# An antibody Fv against KhpA: reading the interface

Let's begin with a proline. Its rigid ring sits in a helix, flanked in sequence by an aspartate and a glutamate, so that a small nonpolar surface lies between negative charges. It belongs to our target, the RNA-binding protein KhpA from an Armatimonadota bacterium, and our binder is an antibody Fv.

Here is the target sequence, which may be one domain of the protein: MGYGEFVEYCVKGLVANPEAVDIEVIEEGDAYVVRIKTDPEDVGKVIGKNGRLITAIRSIVSAAAEKKGEKAFVKVLTDSDE

And here is the starting design: VH: QVQLQESGPGLVKPSETLSLTCTVSGGSISDRNYMWGWIRQPPGKGLEWIGSIFYSGSTYYNPSLKSRVTISVDTSKNQFSLKMNSMTAADTAVYYCARLSRTILNGPFDKYGWYFAYWGQGTLVTVSS VL: QSALTQPPSVSGAPGQRVAISCTGSSANDLGGILVHWYQQLPRTAPKLLIYGNSKRPSGVPDRFSGSQSGTSASLVITGLQPEDEADYFCQSSDSDGTVLVFGTGTKVTVL

Modelled complex:
């Protein structure tokens, strides 16, 4: 199972505009980073109450990566992040 | 820079509906990155968030006011509006419009919130019998 | 629970340090709160002072600082100046960002 495919499936199920979901997996050092971009109005729907939804996604990805001997992180992108 | 200006009546009779408009200049009401909001402040008292709207029409209201508040957007005039039904003396306040910006704090637990980056000058609305 | 709690007033002499607390009453929020601060000078609209717990927008002097720990946040003013005499409000949102809540407000008096 690919990290990007899993994250995309979860995120598209949470947002109002699944057509705007863009998932990119990049390598940074010895780790994978799954980058989530959505419709700006959907960011809160991915993060969830107290960050619980994104934390759950992150925990599953991290556990899957540990089983493979890898490191993987998940980041939600916003236009205000510089 | 974006500027916001409230307009509407300064006097409203009890039981009637308040209607206010906020005109946005130096920016577009259609920018999907922002919400547009209303806040009020009774004389000598604190601030109370009334509600906020995305350009798409998605709205969020203060639960204590939700039953009598409507916020809407008029893209053709670059404006958003507040209607508040059943006004009473307790609703006498300065009403502000504002643009909301969001921020995220990444970490083990991401935190996400909205804040009021730009405010109008405010307009006093008095409810008088 | 409807509002964030702040002390009604604090005071200090010019050059001193004052701190304003902002405390949430929700026992069910985990991972802390994300708090913003506003300054309201007499007869003016509020102005953004601090956002995201500790970030200063352009034009805000570095003598204003914010921090957050647990269920509480703090605004600190160092080098207190006469023009800092104002009302200060904290503000947060609920955990999913759909309900916004202001603090009760703190009047800062410069002696």
């Amino acid at each position: 199972m690919g990290y990007g495919e899993f994250v995309e499936y979860c995120v598209k199920g949470l947002v109002a505009n699944p057509e705007a979901v863009d998932i990119e997996v990049i390598e940074e050092g010895d780790a994978y980073v799954v980058r989530i971009k959505t419709d700006p109005e959907d960011v809160g729907k991915v993060i969830g109450k107290n960050g619980r939804l994104i934390t759950a996604i992150r925990s599953i990805v991290s556990a899957a990566a540990e089983k493979k001997g890898e490191k993987a992180f998940v980041k939600v992108l916003t236009d205000s992040d510089e | 820079q974006v500027q916001l200006q409230e307009s509407g009546p300064g006097l409203v009779k009890p039981s009637e509906t308040l209607s206010l408009t906020c005109t946005v200049s130096g920016g577009s009401i259609s920018d999907r990155n922002y919400m547009w909001g209303w806040i009020r402040q009774p004389p000598g008292k604190g601030l109370e968030w009334i509600g906020s709207i995305f350009y798409s029409g998605s709205t969020y209201y203060n639960p204590s006011l939700k039953s009598r508040v409507t916020i809407s957007v008029d893209t053709s005039k670059n404006q958003f509006s507040l209607k508040m039904n059943s006004m009473t003396a307790a609703d006498t306040a300065v009403y502000y419009c504002a643009r909301l910006s969001r921020t995220i704090l990444n970490g083990p637990f991401d935190k996400y919130g909205w804040y009021f980056a730009y405010w109008g000058q405010g307009t006093l609305v008095t409810v008088s019998s | 629970q409807s509002a964030l709690t702040q002390p009604p007033s604090v005071s200090g002499a010019p050059g001193q340090r004052v701190a304003i607390s902002c405390t949430g009453s929700s026992a069910n929020d985990l991972g802390g709160i994300l708090v913003h601060w506003y300054q309201q000078l007499p007869r003016t609209a509020p102005k953004l002072l601090i956002y995201g717990n500790s970030k200063r927008p352009s034009g805000v002097p570095d003598r204003f600082s914010g921090s957050q720990s647990g269920t509480s946040a703090s605004l600190v003013i160092t080098g207190l100046q006469p023009e800092d005499e104002a009302d200060y409000f904290c503000q947060s949102s609920d955990s999913d960002g759909t309900v916004l809540v202001f603090g009760t407000g703190t009047k800062v008096t410069v002696l």

Every structure and binding outcome that follows is a computational estimate, and none has been measured. HC marks the antibody's heavy chain and LC its light chain, while residues with neither label belong to the target. Numbering runs sequentially along each chain shown, without an antibody numbering scheme.

In the starting model, our proline, P40, lies against HC R32 and HC R102, and its neighbor E41 meets HC F54 and HC S56. CDR-H3 spreads across the target's helices, with HC Y112 on V43, G44 and I47, and HC D110 paired with R58. LC D29 hydrogen-bonds to N50 in a target loop. Each variant is built on the running best and compared with it.

## The acidic patch around P40

We start in CDR-H2 with HC S58R, which leaves predicted binding about where it is. The serine only grazes E41, whereas the arginine lies against it and forms a salt bridge. However, the new positive charge also comes close to K45, so attraction and repulsion may cancel. The starting design remains the running best.

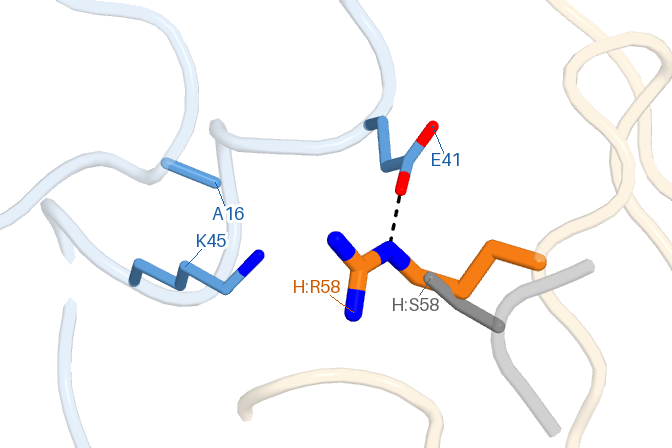
HC S58R is shown with target A16, E41 and K45; in the close-ups, the old side chain is gray, the new one orange and the target's residues blue. Only one of the repeated predictions is pictured each time, with dashes for its possible hydrogen bonds; a bond that most other predictions lack is treated as absent in the text.

Next, HC R32I and HC N33M arrive together in CDR-H1, and the pair is predicted to diminish binding sharply. Beforehand, HC R32 forms a salt bridge with D39 and rests on P40, while HC N33 just brushes P40 and D79. Afterward, the complex cannot be modelled reliably, so we have no new contacts to read. Losing the positive charge is a plausible cause, but we cannot separate the replacements, and neither is kept.

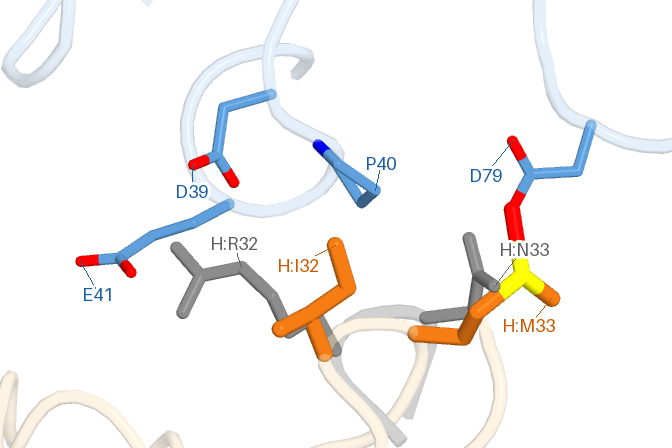
HC R32I and HC N33M are shown with target D39, P40, E41 and D79.

Now take HC R32E alone, which is strongly disfavored by the calculation. Again there is no trustworthy bound structure. The arginine that pairs with D39 has become an acid, and repulsion from D39 and E41 is a reasonable inference. Together with the previous variant, this suggests that the position suits a positive charge. We stay with the starting design.

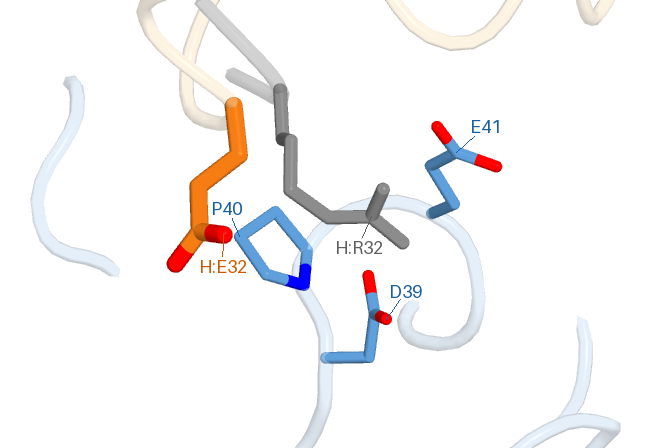
HC R32E is shown with target D39, P40 and E41.

## The K49–N50 loop and the acidic tail

Over in CDR-L3, LC D96E is predicted to boost binding. The aspartate hardly reaches K49, while the glutamate settles against G44 in the neighboring helix. The charge is the same, so the benefit probably comes from the reach of one extra methylene. Glycine has no side chain, which lets a partner come close to the helix backbone. This variant becomes the running best.

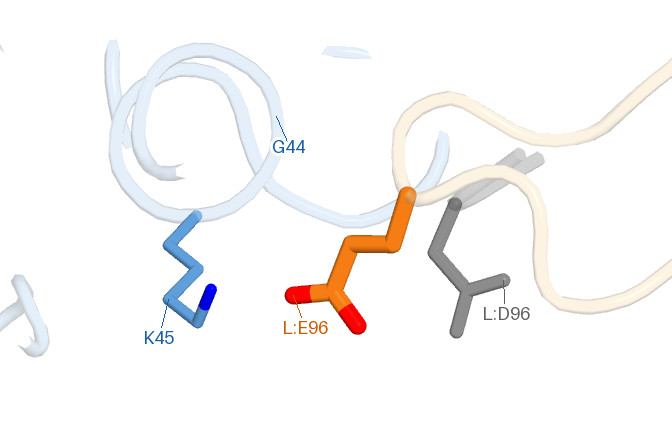
LC D96E is shown with target G44 and K45, with the old binder laid onto the new pose.

HC T103R, in CDR-H3, underperforms in silico. The threonine makes only glancing contact with D81 in the target's acidic tail, and the arginine forms a salt bridge to it. Elsewhere, HC R102 gains contact with V43, and the backbone of HC G107 hydrogen-bonds to R58. All of that looks favorable, so the contacts do not explain the result. We keep the threonine.

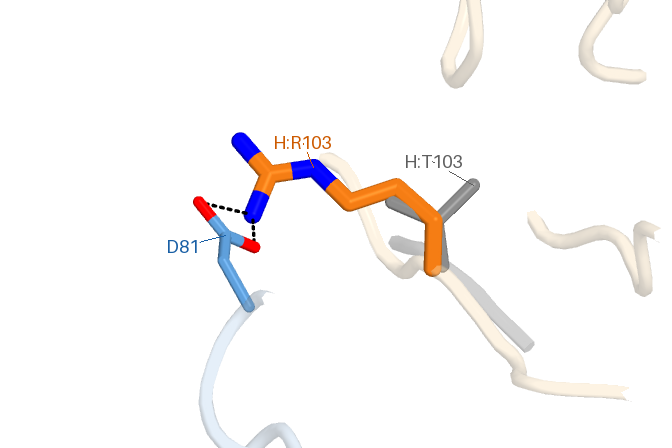
HC T103R is shown with target D81.

With LC D29V in CDR-L1, the calculation sees little difference. The aspartate touches N50 and hydrogen-bonds to it, while the valine has no lasting contact with the target. Perhaps that bond is worth little more than the bonds to water it displaces. The running best is unchanged.

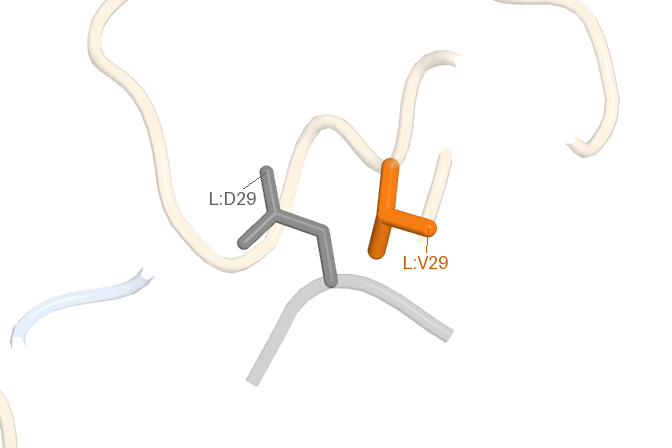
LC D29V is shown with the old binder laid onto the new pose and no target residue near enough to draw.

## Heavy-chain contacts from E41 to S80

The next variant combines HC S58T in CDR-H2 with HC R102S in CDR-H3, and it is expected to help. HC S58 has no persistent contact in the running best, but the threonine hydrogen-bonds to E41. HC R102 lies against P40 and T78 and bonds to the P40 backbone. The serine replacing it hydrogen-bonds to T78 and, through its own backbone, to S80.

Farther away, LC S95 gains a hydrogen bond to the N50 backbone, and HC F109 leaves T55. The benefit could come from E41, from the tail or from both, so neither replacement gets individual credit. Both are carried forward.

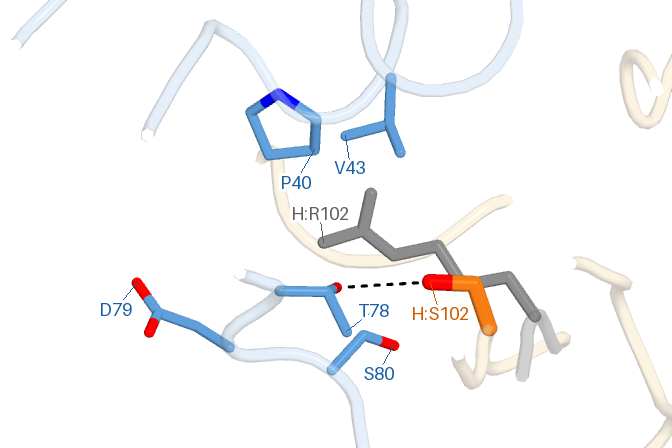
HC R102S is shown with target P40, V43, T78, D79 and S80.

At that same CDR-H3 position, HC S102Y comes out about even in silico. The serine's hydrogen bonds to T78 and S80 give way to a ring lying on P40, V43 and T78. HC I104 gains contact with V43 and I47, and the HC P108 backbone bonds to T55, but HC R99 loses its salt bridge to E82. This looks like an even trade of polar bonds for packing, and the serine stays.

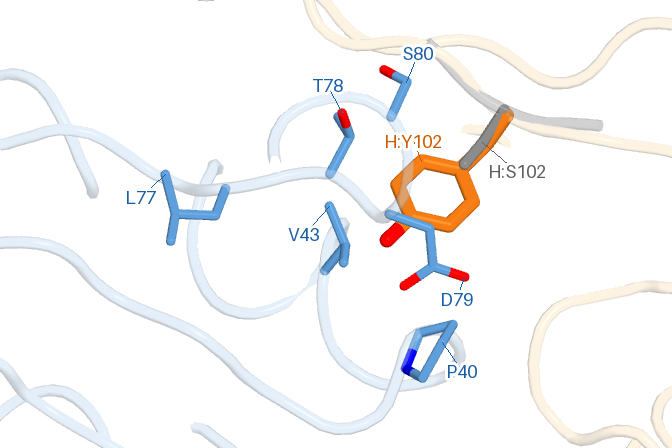
HC S102Y is shown with target P40, V43, L77, T78, D79 and S80.

Farther along CDR-H3, HC D110A is favored by the calculation. The aspartate sits against I54 and forms a salt bridge with R58, whereas the alanine only skims I47, I54 and R58. Notice, though, that R58 picks up a hydrogen bond with HC N106. One reading is that holding a carboxylate beside nonpolar isoleucines costs more than the salt bridge returns, especially when R58 has another partner available. The alanine joins the running best.

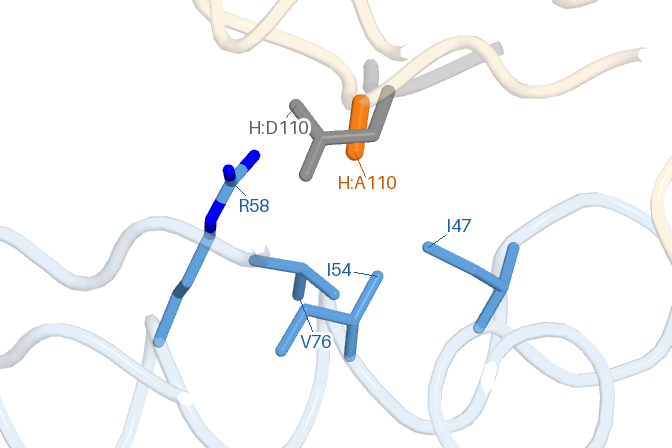
HC D110A is shown with target I47, I54, R58 and V76.

## Around P40 and N50

Now we pair HC R32K in CDR-H1 with LC G32V in CDR-L1, and this variant outperforms the running best in silico. The arginine's salt bridge to D39 is exchanged for a lysine resting on P40. On the light chain, the glycine has no stable contact, and the valine lightly touches N50.

Lysine preserves the positive charge near the acidic patch, which fits our earlier variants at HC position 32 and suggests that the particular salt bridge is dispensable. These modest contact changes do not reveal which replacement matters more. We carry both forward.

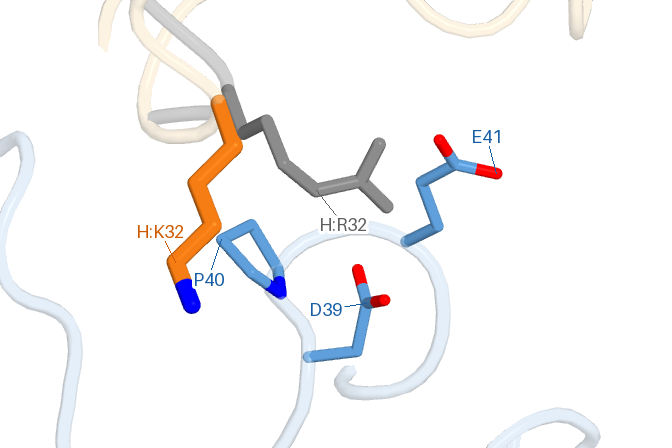
HC R32K is shown with target D39, P40 and E41.

In CDR-H2, HC F54W is expected to hurt. Either ring lies against P40 and E41, so the visible differences are elsewhere: HC S101 and HC S102 lose hydrogen bonds to S80, and HC Y115 loses its bond to D81. The larger ring may shift the antibody enough to disturb its fit to the tail. Phenylalanine stays.

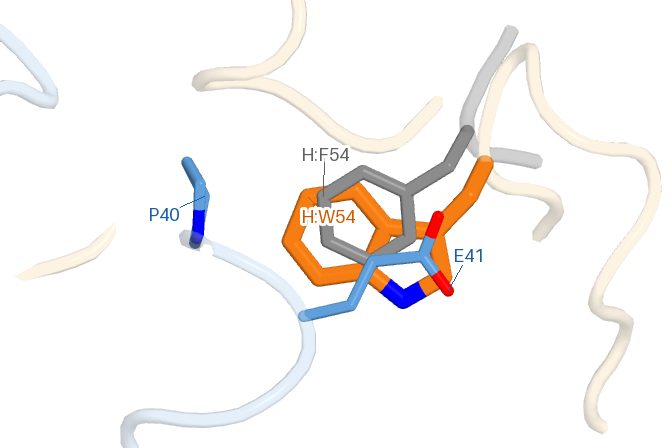
HC F54W is shown with target P40 and E41.

Back in CDR-L3, the calculation disfavors LC S95H. The serine nestles against N50 and hydrogen-bonds to its backbone, while the histidine leans on K49. Its neighbor LC E96 loses contact with G44, G48 and K49, although HC I104 gains contact with V43. The bulkier side chain seems to give up a backbone bond and displace the glutamate as well. We keep the serine.

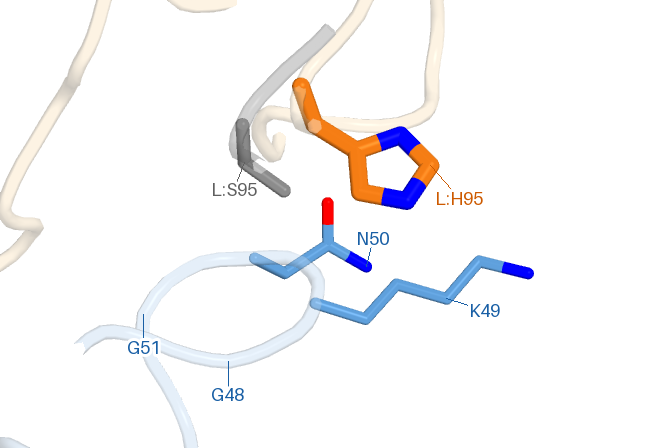
LC S95H is shown with target G48, K49, N50 and G51.

## The helix surface at V43, G44 and I47

HC Y112K, in CDR-H3, is predicted to diminish binding by a large margin. The tyrosine covers V43, G44 and I47. Of these, the lysine retains only V43, though it adds a hydrogen bond to the P40 backbone. At the tail, HC N33 and HC S101 lose contacts with S80, and HC Y115 loses its bond to D81. A flexible, charged side chain is probably a poor substitute for a flat ring on this nonpolar surface, and the variant is set aside.

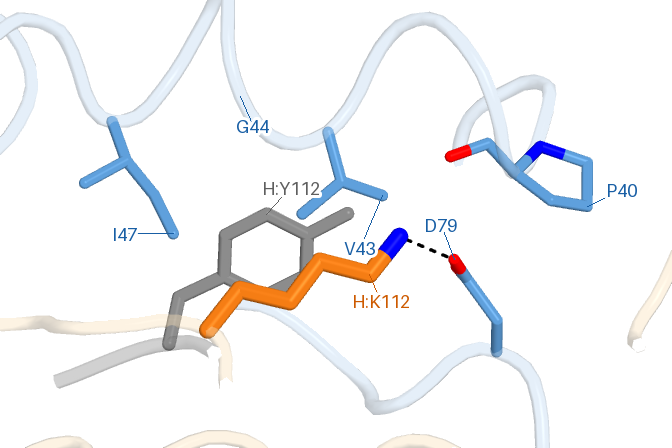
HC Y112K is shown with target P40, V43, G44, I47 and D79.

Put HC S102Y together with HC Y112L, and the variant underperforms in silico. The leucine touches V43 but gives up G44 and I47. The new HC Y102 rests on P40 and T78, bonds to the D79 backbone and keeps a backbone bond to S80. Gone are the serine's side-chain bonds to T78 and S80 and its backbone bond with D81, and HC N33 lets go of D79 and S80.

HC S102Y alone is neutral in an earlier background, but the serine is more engaged with the tail here, so either replacement could contribute. Neither is kept.

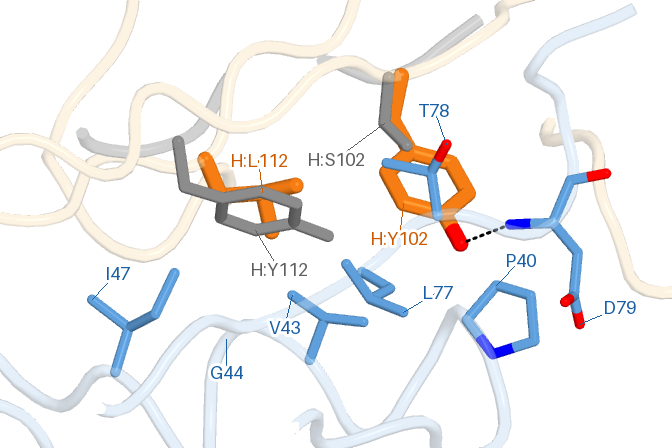
HC S102Y and HC Y112L are shown with target P40, V43, G44, I47, L77, T78 and D79.

When HC Y112L comes with HC S56R in CDR-H2, predicted binding is essentially unchanged. The leucine again reaches only V43, while the arginine replaces a hydrogen bond to E41 with salt bridges to D39 and E41. Elsewhere, HC S101 meets E82, the HC P108 backbone bonds to T55, and LC L30 meets N50, while LC S95 loses its bond to the N50 backbone.

The salt bridges may offset reduced coverage of the helix, or leucine may simply be tolerated. Without either replacement on its own, we cannot tell. The running best stands.

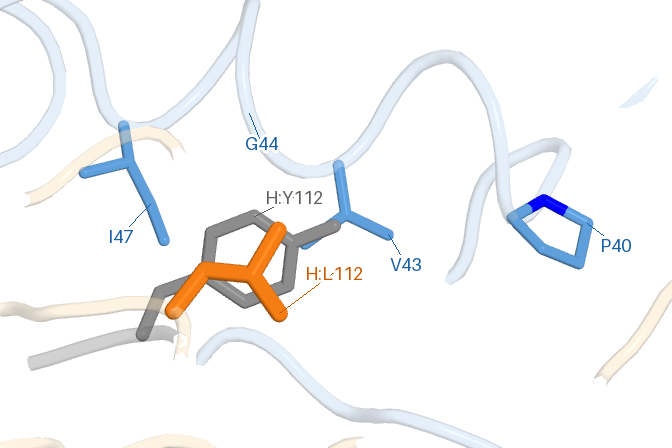
HC Y112L is shown with target P40, V43, G44 and I47.

LC E96D restores the original CDR-L3 residue, and it is expected to hurt. In the running best, the glutamate lies along G44, G48 and K49, whereas the aspartate scarcely reaches K49. LC S95 also loses its bond to the N50 backbone and HC Y115 its packing against E82, though HC I104 gains contact with I47. We have now seen this exchange in both directions, and both point to side-chain length. Glutamate stays.

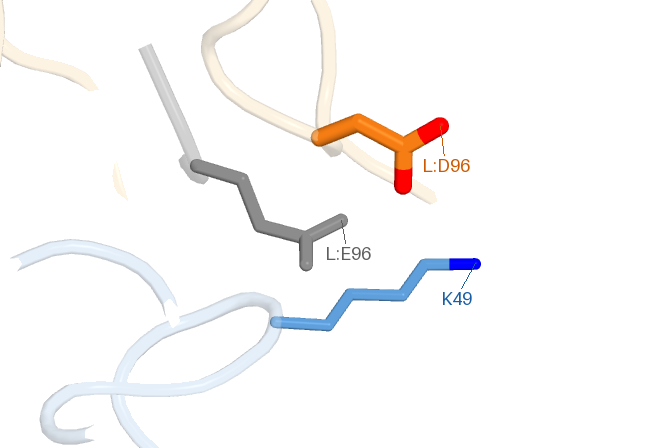
LC E96D is shown with target K49, with the old binder laid onto the new pose.

## The whole interface

The overall best design carries HC R32K, HC S58T, HC R102S and HC D110A, together with LC G32V and LC D96E. In silico, it far outperforms the starting design, and its interface is predicted with confidence.

Here is its sequence: VH: QVQLQESGPGLVKPSETLSLTCTVSGGSISDKNYMWGWIRQPPGKGLEWIGSIFYSGTTYYNPSLKSRVTISVDTSKNQFSLKMNSMTAADTAVYYCARLSSTILNGPFAKYGWYFAYWGQGTLVTVSS VL: QSALTQPPSVSGAPGQRVAISCTGSSANDLGVILVHWYQQLPRTAPKLLIYGNSKRPSGVPDRFSGSQSGTSASLVITGLQPEDEADYFCQSSDSEGTVLVFGTGTKVTVL

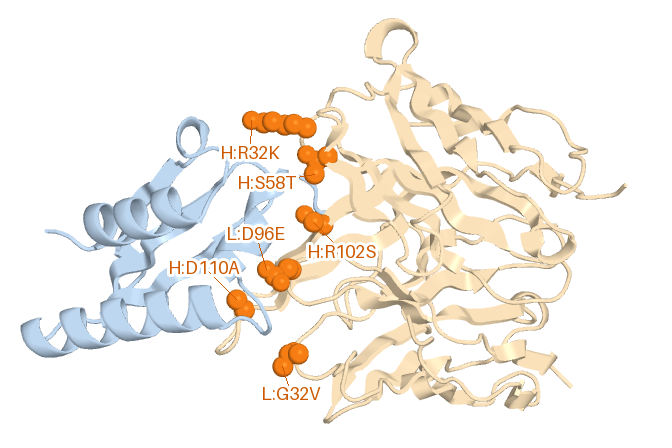
The whole final complex is shown with the target pale blue, the binder pale orange and the side chains that differ from the start as orange spheres.

So what does this target want from a binder? Around our proline, the predictions favor a positive side chain at HC position 32 and phenylalanine over tryptophan at HC position 54. Small hydroxyl residues, HC S56 and HC T58, supply hydrogen bonds to E41. On the helix surface, the favored design lays HC Y112 across V43, G44 and I47, and it places alanine in preference to aspartate at HC position 110, near I54.

Along the adjoining loop, the predictions favor a small hydrogen-bonding residue at LC position 95 and the reach of glutamate at LC position 96. At the tail, the modelled interface has a polar network involving HC R99, HC S101, HC S102, HC T103 and HC Y115, and several disfavored variants lose parts of it.

The calculations argue against an acid at HC position 32, lysine at HC position 112, histidine at LC position 95 and arginine at HC position 103. They also give us reason to look beyond charge pairing: no variant whose new arginine forms a salt bridge improves predicted binding, while a variant that removes the salt bridge to R58 does.